# Tuning a minibinder against a DM2 domain

A phenylalanine juts from one of the target's helices, its ring offering a greasy foothold on a surface rich in lysine and arginine. The target is a DM2 domain-containing protein from Pseudomonadota, and the binder is an 89-residue minibinder.

Target sequence: MSRSREERGEEETRKAEAKVKKTGKPAGGARGGITAPVQPSEDLASIVGSDRLPRSEVVKKVWDYIKKNDLQNPKDRREILADDNLRKVFGTKKVTMFEMNKHLSRHLAA

Starting binder: MNEKERLEILRDKALRKIDSFSDYETVRSARILGRMFKERYPGSGINVNPTLENVDFNIAKDTMINLLRFVHDEGDYDLLKKLLKEVLQ

The two are predicted to dock like this:
Amino acid sequence: MSRSREERGEEETRKAEAKVKKTGKPAGGARGGITAPVQPSEDLASIVGSDRLPRSEVVKKVWDYIKKNDLQNPKDRREILADDNLRKVFGTKKVTMFEMNKHLSRHLAA
Amino acid sequence: MNEKERLEILRDKALRKIDSFSDYETVRSARILGRMFKERYPGSGINVNPTLENVDFNIAKDTMINLLRFVHDEGDYDLLKKLLKEVLQ
């Protein structure tokens, strides 16, 4: 006795579910990538707080911290000289302002 | 309202506009703003050739946010105005 009727039902359900996924619009919309709230890691939370917040606010708070603690290299202000707190996030003493975005992204969860 | 306050308002408006960018707009603007920034500040390590296939869109948006904040904080208002005009057009 073949299971073809049961297997067809399962395939039809999976195809309908996959089709809904492919044609369905995400509830969050793609437009809000930098404003979608993210969860900072424990290490990053020491700088920006532990609450979920938009990525744009994370970047702002990190810059506020950098300026407050005078962490820009005076010889090249595009370069950030990490203090002990930022070193936990960057994994190194020195990063450019563009390299730091990659490190921040590793410390943020959707 | 003085010039500094006006530029802060325009910068914040540009940041909201970048948030609303499609994937195509993100790549397009990241290339344009990156080239403008690199011409003024060579050697920064900024990626001026992102593509739809190779870009992390969150990192590209963060990069545009960072360059706007940096240029503003440095008081480079001539470049800042050009960058803001590009984003807000």
């Amino acid at each position: 006795m073949s299971r073809s009727r049961e297997e067809r039902g399962e395939e039809e359900t999976r195809k309908a579910e996959a089709k809904v996924k492919k044609t369905g619009k995400p509830a969050g919309g793609a437009r809000g990538g930098i404003t979608a709230p993210v969860q900072p890691s424990e290490d990053l939370a020491s700088i920006v707080g532990s609450d979920r917040l938009p990525r744009s606010e994370v970047v702002k708070k990190v810059w506020d911290y950098i300026k407050k603690n005078d962490l820009q290299n005076p010889k090249d202000r595009r370069e950030i000289l990490a203090d002990d707190n930022l070193r936990k996030v960057f994994g190194t003493k020195k990063v450019t302002m563009f390299e730091m975005n990659k490190h921040l992204s590793r410390h943020l969860a959707a | 309202m003085n010039e500094k306050e006006r530029l802060e308002i325009l910068r914040d408006k540009a940041l909201r506009k970048i948030d609303s960018f499609s994937d195509y707009e993100t790549v397009r603007s990241a290339r344009i703003l990156g080239r403008m920034f690199k011409e003024r500040y060579p050697g920064s390590g900024i990626n001026v050739n992102p593509t739809l296939e190779n870009v992390d869109f969150n990192i590209a948006k963060d990069t545009m946010i960072n360059l706007l904040r940096f240029v503003h904080d440095e008081g480079d208002y001539d470049l800042l105005k050009k960058l803001l005009k590009e984003v807000l057009q």

In the starting design, the binder's third helix made most of the contacts, while its second helix and the following loop helped surround that phenylalanine, target F98. Each round mutated the running best, initially this design, and mutations were carried forward only if they improved on it. All structures and changes in binding here were computed, not measured.

## Round 1: E74→K

The predicted status of E74→K was diminished affinity versus the running best. Binder E74, late in the third helix, had packed against target R77 and formed a salt bridge with it. Lysine would set one positive charge beside another, although the variant gave no reliable pose to confirm this.

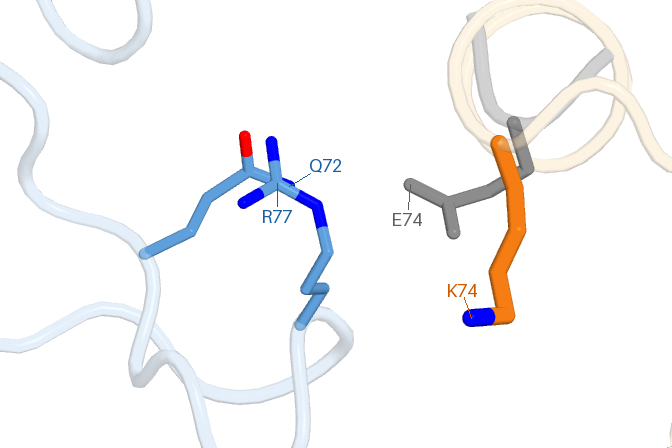
E74→K near target Q72 and R77, with the old side chain gray, the new one orange and target residues blue. Throughout, dashed lines are the polar contacts of just the one model drawn; the text counts only contacts that most of the models share.

## Round 2: E74→W

For E74→W, the predicted call was greatly reduced binding. Tryptophan is bulky and uncharged, so it could not replace the salt bridge to target R77. That loss is a plausible cause, but the binder could not be placed with confidence.

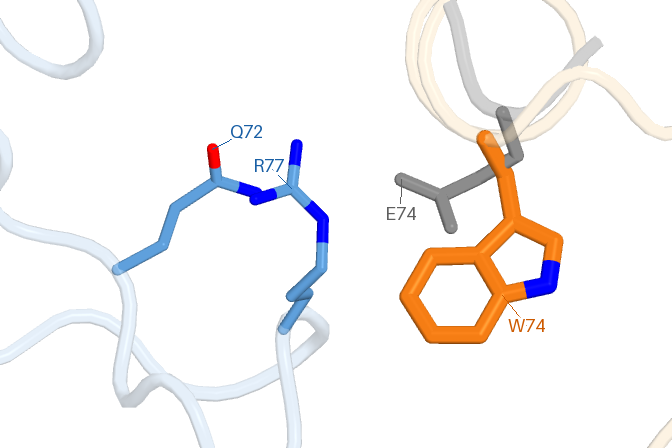
E74→W beside target Q72 and R77.

## Round 3: S44→Y

The S44→Y variant was expected to bind about as tightly as the running best. In the binder's loop, serine had rested against target R78 and F98, whereas tyrosine met target D76 in a shifted pose. Binder F37 and Y41 gained packing against target R78 while binder L67 left target F98, so gains may have offset losses.

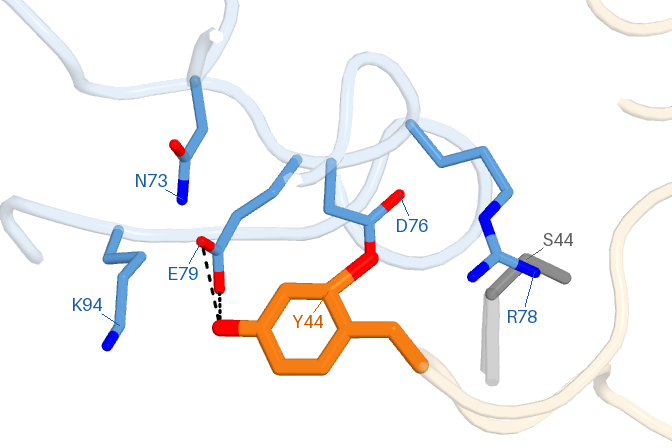
S44→Y near target D76 and R78, with the old binder laid onto the new pose.

## Round 4: F70→Y

Carrying F70→Y, the modelled complex appeared about as stable as the running best. Both rings reached from the third helix to target R77, R78 and M97. The pose moved and binder E74 lost its packing against target R77, but the preserved aromatic ring apparently did the same job.

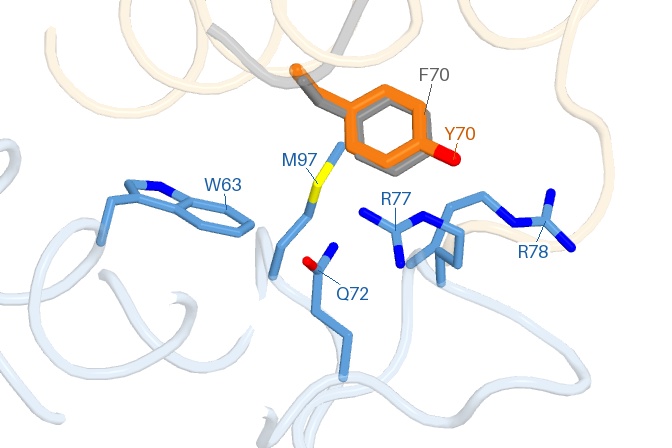
F70→Y among target W63, R77, R78 and M97.

## Round 5: E74→L

In the E74→L variant, the binder's predicted hold on the target was far weaker. Leucine suits a helix but has no charge to pair with target R77, and no dependable pose emerged. Losing the acid fits all the replacements tried here, though it does not explain why lysine cost less.

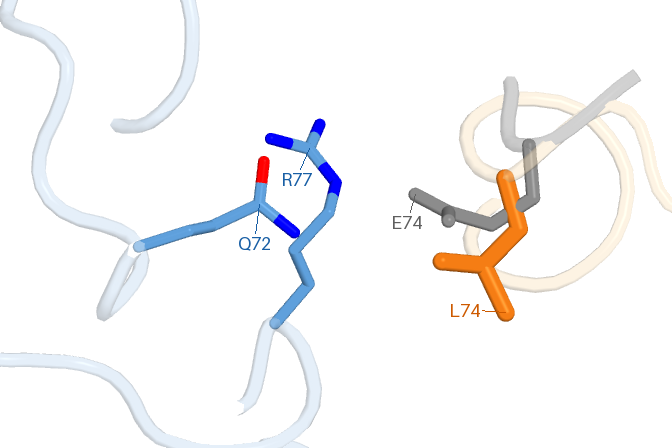
E74→L beside target Q72 and R77.

## Round 6: I59→N

With I59→N, predicted affinity was essentially retained from the running best. Isoleucine, early in the third helix, had leaned on target K102, while asparagine only grazed target F98 and N101. Binder T63 also lost its hydrogen bond to target N101. The contacts do not explain why these losses mattered so little.

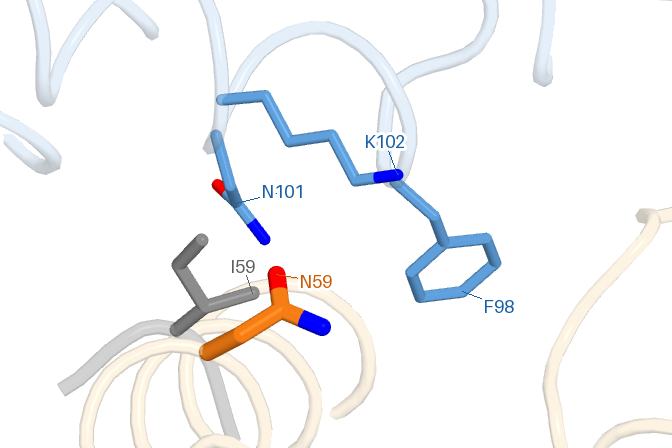
I59→N near target F98, N101 and K102.

## Round 7: T63→W and E74→T

The prediction for T63→W with E74→T was sharply reduced binding. Binder T63 had packed against target F98 and hydrogen-bonded to target N101, in a spot where tryptophan might be crowded. However, the salt bridge from binder E74 to target R77 was removed too, and there was no trustworthy pose, so the blame cannot be divided.

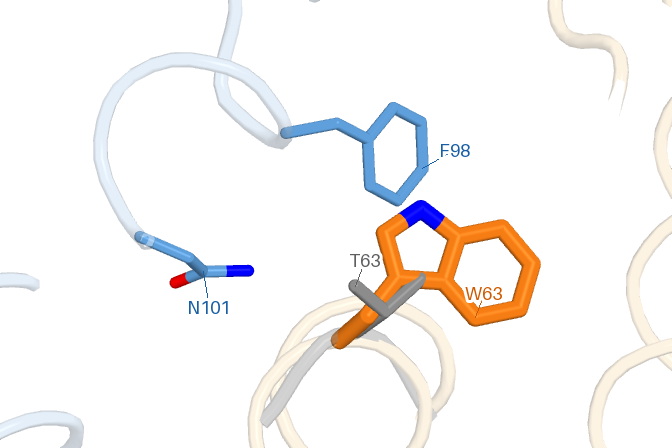
T63→W near target F98 and N101, with the variant laid onto the earlier pose.

## Round 8: I18→N and L67→P

The variant with I18→N and L67→P was expected to bind far more weakly than the running best. Binder I18, in the first helix, had no steady target contact, while binder L67 lay against target F98. No convincing pose was found. Proline could have disrupted the third helix, and asparagine could have disturbed the binder's own packing.

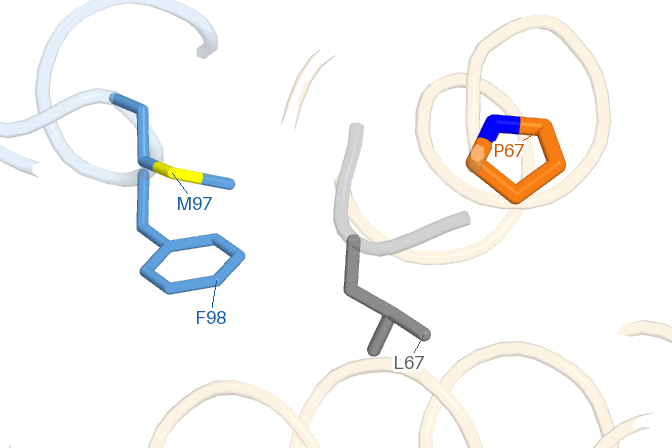
L67→P near target M97 and F98, with the variant laid onto the earlier pose.

## Round 9: S20→D and D62→N

With S20→D and D62→N, the computed complex looked about as stable as the running best. Binder position 62 lost its salt bridge to target R55 and its contact with target V59, though asparagine touched target R55 and N101. Binder position 20, previously without a steady partner, reached target G33 and hydrogen-bonded to target T35. In the shifted pose, binder N58 also hydrogen-bonded to target R55, perhaps helping to compensate.

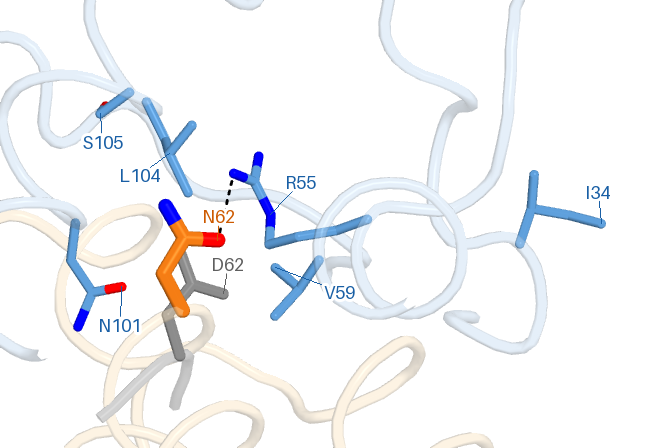
D62→N among target R55, V59 and N101.

## Round 10: T63→N and R69→H

With T63→N and R69→H, the binder's predicted hold was far stronger, and this variant became the running best. Binder N63 kept threonine's packing against target F98 and its hydrogen bond to target N101. Binder R69 had lain against target K60, a like charge, whereas histidine settled against the aromatic ring of target W63.

Target W63 also gained packing from binder F70 and a hydrogen bond from binder D73, while losing its contacts with binder N66. Binder D62 added a backbone hydrogen bond with target N101. Less repulsion and a better fit around the tryptophan may explain the gain, but neither mutation was tested alone.

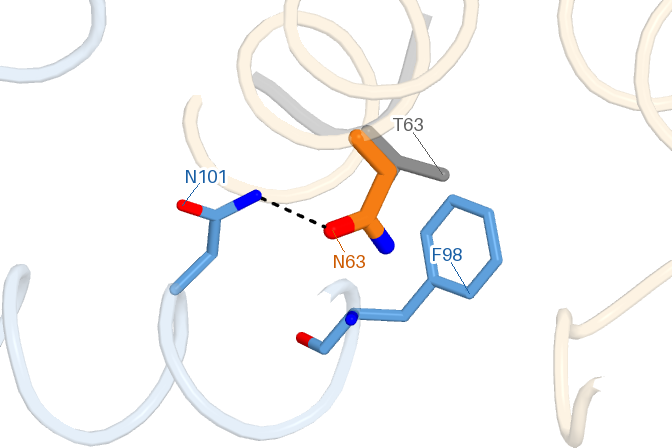
T63→N beside target F98 and N101.

## Round 11: I59→H and N66→W

For I59→H with N66→W, predicted affinity was diminished versus the new running best. Binder N66, midway along the third helix, had hydrogen-bonded to target N101 and the backbone of target M97. Tryptophan instead pressed against target V59, V62, W63, I66 and M100. Binder H59 kept target K102, traded target S105 for N101, and hydrogen-bonded to the backbone of target F98. The added bulk may have fitted poorly, though either mutation could be responsible.

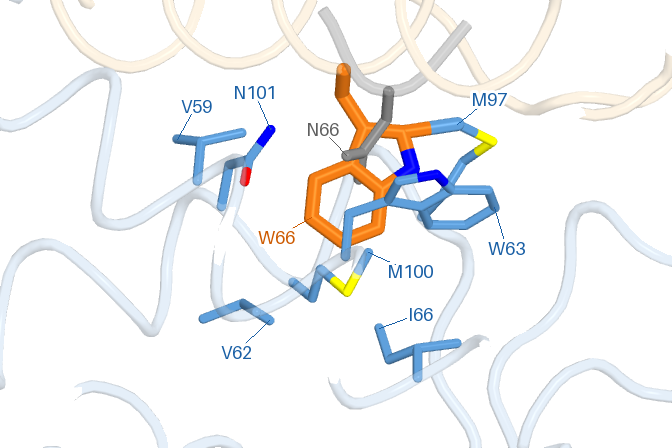
N66→W among target V59, V62, W63, I66 and M100.

## Round 12: D19→L and F70→L

The computed call on D19→L with F70→L was much weaker binding. Binder D19, in the first helix, had touched target I34 and T35, and binder F70 had nestled among target W63, R77, R78 and M97. Leucine may not fill the ring's place, but paired mutations and an uncertain pose left that unproven.

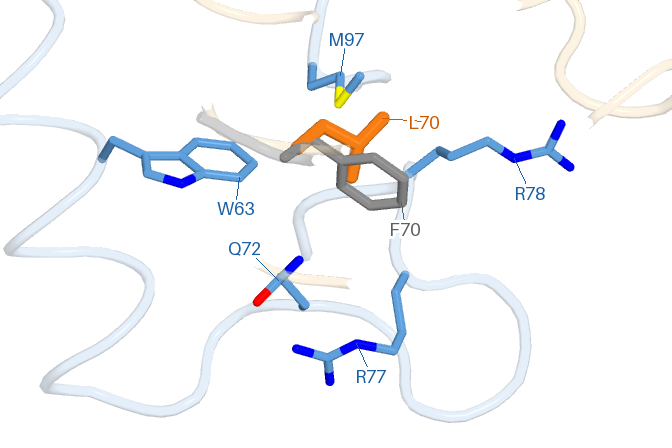
F70→L near target W63, R77, R78 and M97, with the variant laid onto the earlier pose.

## Round 13: D73→M

The D73→M variant was expected to bind roughly as tightly as the running best. Aspartate had offered a hydrogen bond to target W63 and a salt bridge to target K67, while methionine simply packed against both. That packing and a new salt bridge from binder D12 to target K60 may have balanced the losses, which included binder Y41's backbone hydrogen bond with target R78.

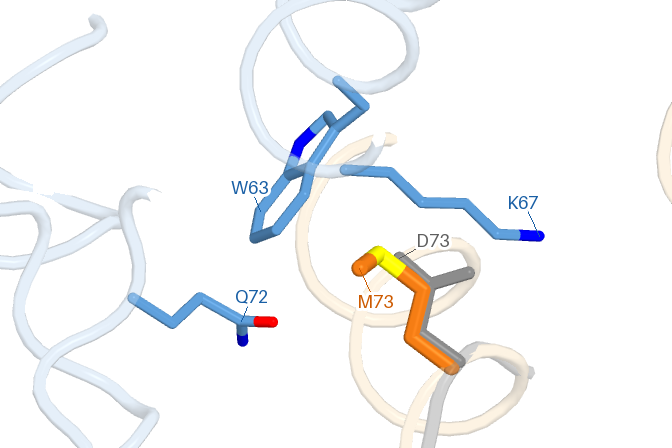
D73→M near target W63 and K67, with the old binder laid onto the new pose.

## Round 14: N66→H

Carrying N66→H, the modelled complex appeared less stable than the running best. Histidine hydrogen-bonded to target W63 and N101 and added packing against target V59 and M100, but gave up the bond to target M97's backbone. Hydrogen bonds from binder D62 to target N101 and binder D73 to target W63 also vanished, suggesting that the larger side chain fitted at its neighbours' expense.

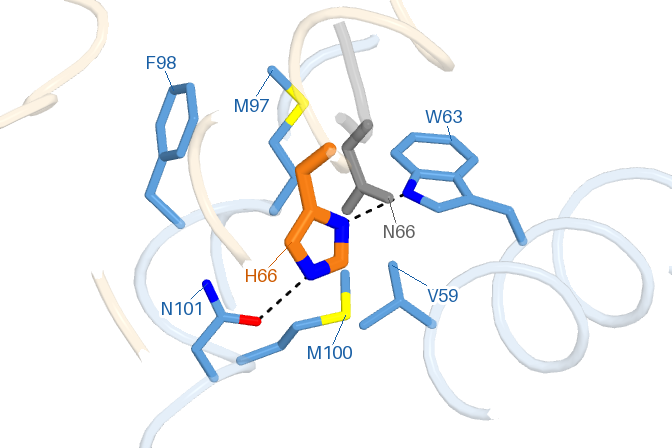
N66→H among target V59, W63, M97, M100 and N101.

## Round 15: I46→V and I59→V

In the variant with I46→V and I59→V, the binder's predicted grip was weaker. Binder V46, in the loop, still touched target F98, and binder V59 kept target K102 while exchanging target S105 for N101. Each side chain lost a carbon, possibly loosening the packing, but the contacts offered no clear explanation.

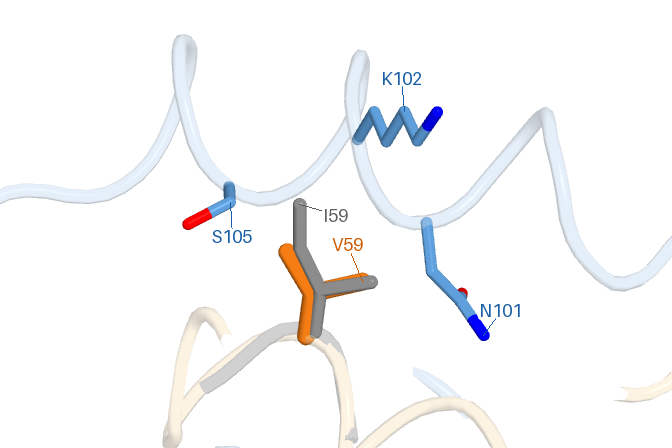
I59→V near target N101, K102 and S105, with the old binder laid onto the new pose.

## Round 16: L67→G

With L67→G, computed affinity fell below that of the running best. Leucine had packed against target F98, whereas glycine scarcely reached target M97 or F98, and binder N66 lost its hydrogen bond to target N101. Like proline earlier, glycine removed leucine's packing and probably made the helix less stable.

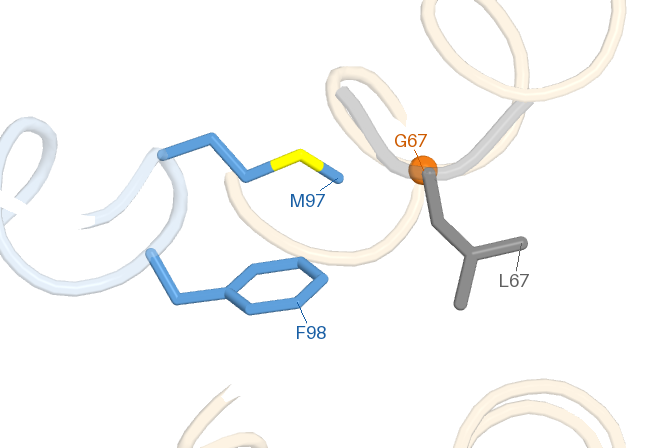
L67→G beside target M97 and F98.

## Round 17: D19→T and Y41→D

The predicted call for D19→T with Y41→D was reduced binding. Binder T19 still touched target I34 and T35. In the loop, binder D41 replaced a backbone hydrogen bond to target R78 with packing and a salt bridge. However, binder P42 lost its backbone bond to that arginine, and binder N66 lost its bond to target N101. The new charge pair apparently could not cover the losses.

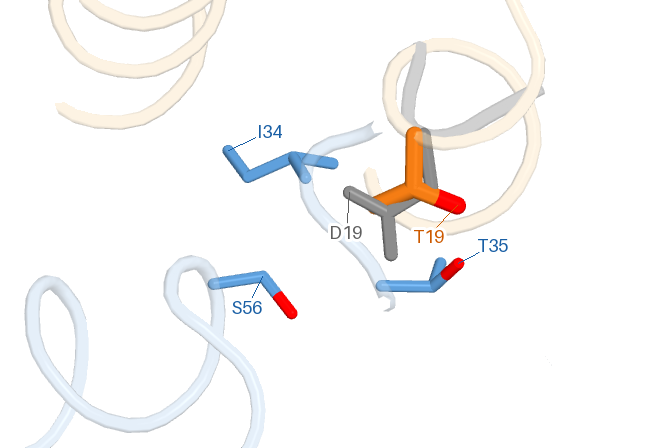
D19→T near target I34, T35 and S56, with the old binder laid onto the new pose.

## Round 18: D19→N and N63→D

The variant with D19→N and N63→D was expected to bind about as well as the running best. Binder N19 stayed on target T35, left target I34 and hydrogen-bonded to target S56. Binder D63 preserved the contacts with target F98 and N101. Both swaps kept side-chain shape, which may matter more than charge here.

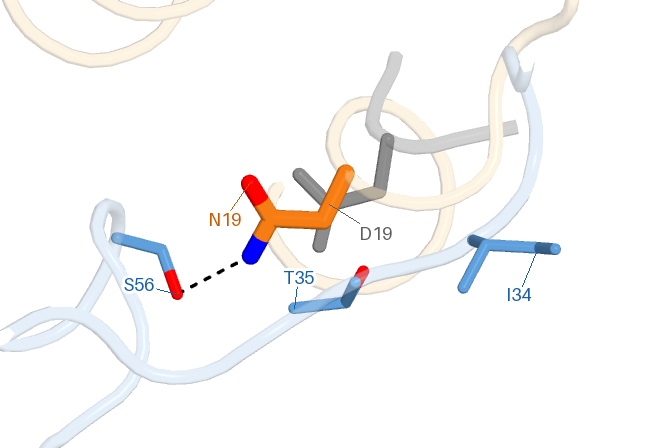
D19→N near target I34, T35 and S56.

## Round 19: N66→S

Carrying N66→S, the modelled complex appeared far more stable than the running best, and the mutation was kept. Serine retained the hydrogen bond to target N101 and exchanged the one to target M97's backbone for a hydrogen bond and packing with target W63.

The pose shifted, breaking contacts with target I34 and forming a salt bridge from binder D12 to target K60, although binder R11 also approached that like charge. Since the histidine and tryptophan variants fared worse, a small polar side chain probably lets the helix sit more comfortably here.

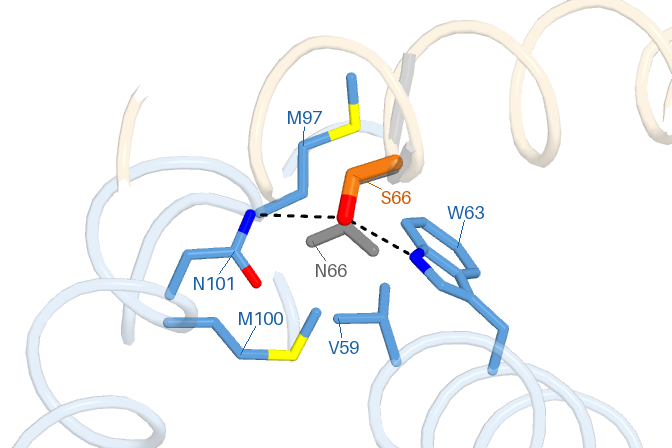
N66→S near target W63, M97 and N101, with the old binder laid onto the new pose.

## What this target wants from a binder

The overall best design carried T63→N, N66→S and R69→H. Its predicted binding was far better than the start's, and its interface was modelled with confidence.

Final binder: MNEKERLEILRDKALRKIDSFSDYETVRSARILGRMFKERYPGSGINVNPTLENVDFNIAKDNMISLLHFVHDEGDYDLLKKLLKEVLQ

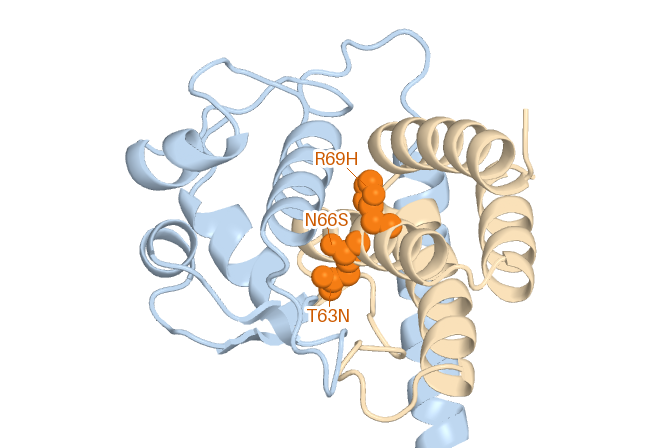
The final complex, with the target pale blue, the binder pale orange and side chains that differ from the start as orange spheres.

The predictions favor a third helix with compact polar residues facing target N101: serine at binder position 66 and asparagine or aspartate at 63. Around target W63, they favor binder H69, tested only alongside binder N63, and an aromatic ring at binder position 70. They also favor hydrophobic cover for target F98, supplied by binder F37, I46 and L67, and a glutamate at binder position 74 to pair with target R77.

Other salt bridges looked more negotiable, since the binder tolerated methionine at 73 and, in a paired mutation, asparagine at 62. The predictions argue against removing the binder's acid at 74, putting glycine or proline at 67, or placing a large ring at 66, where extra contacts came with weaker predicted binding.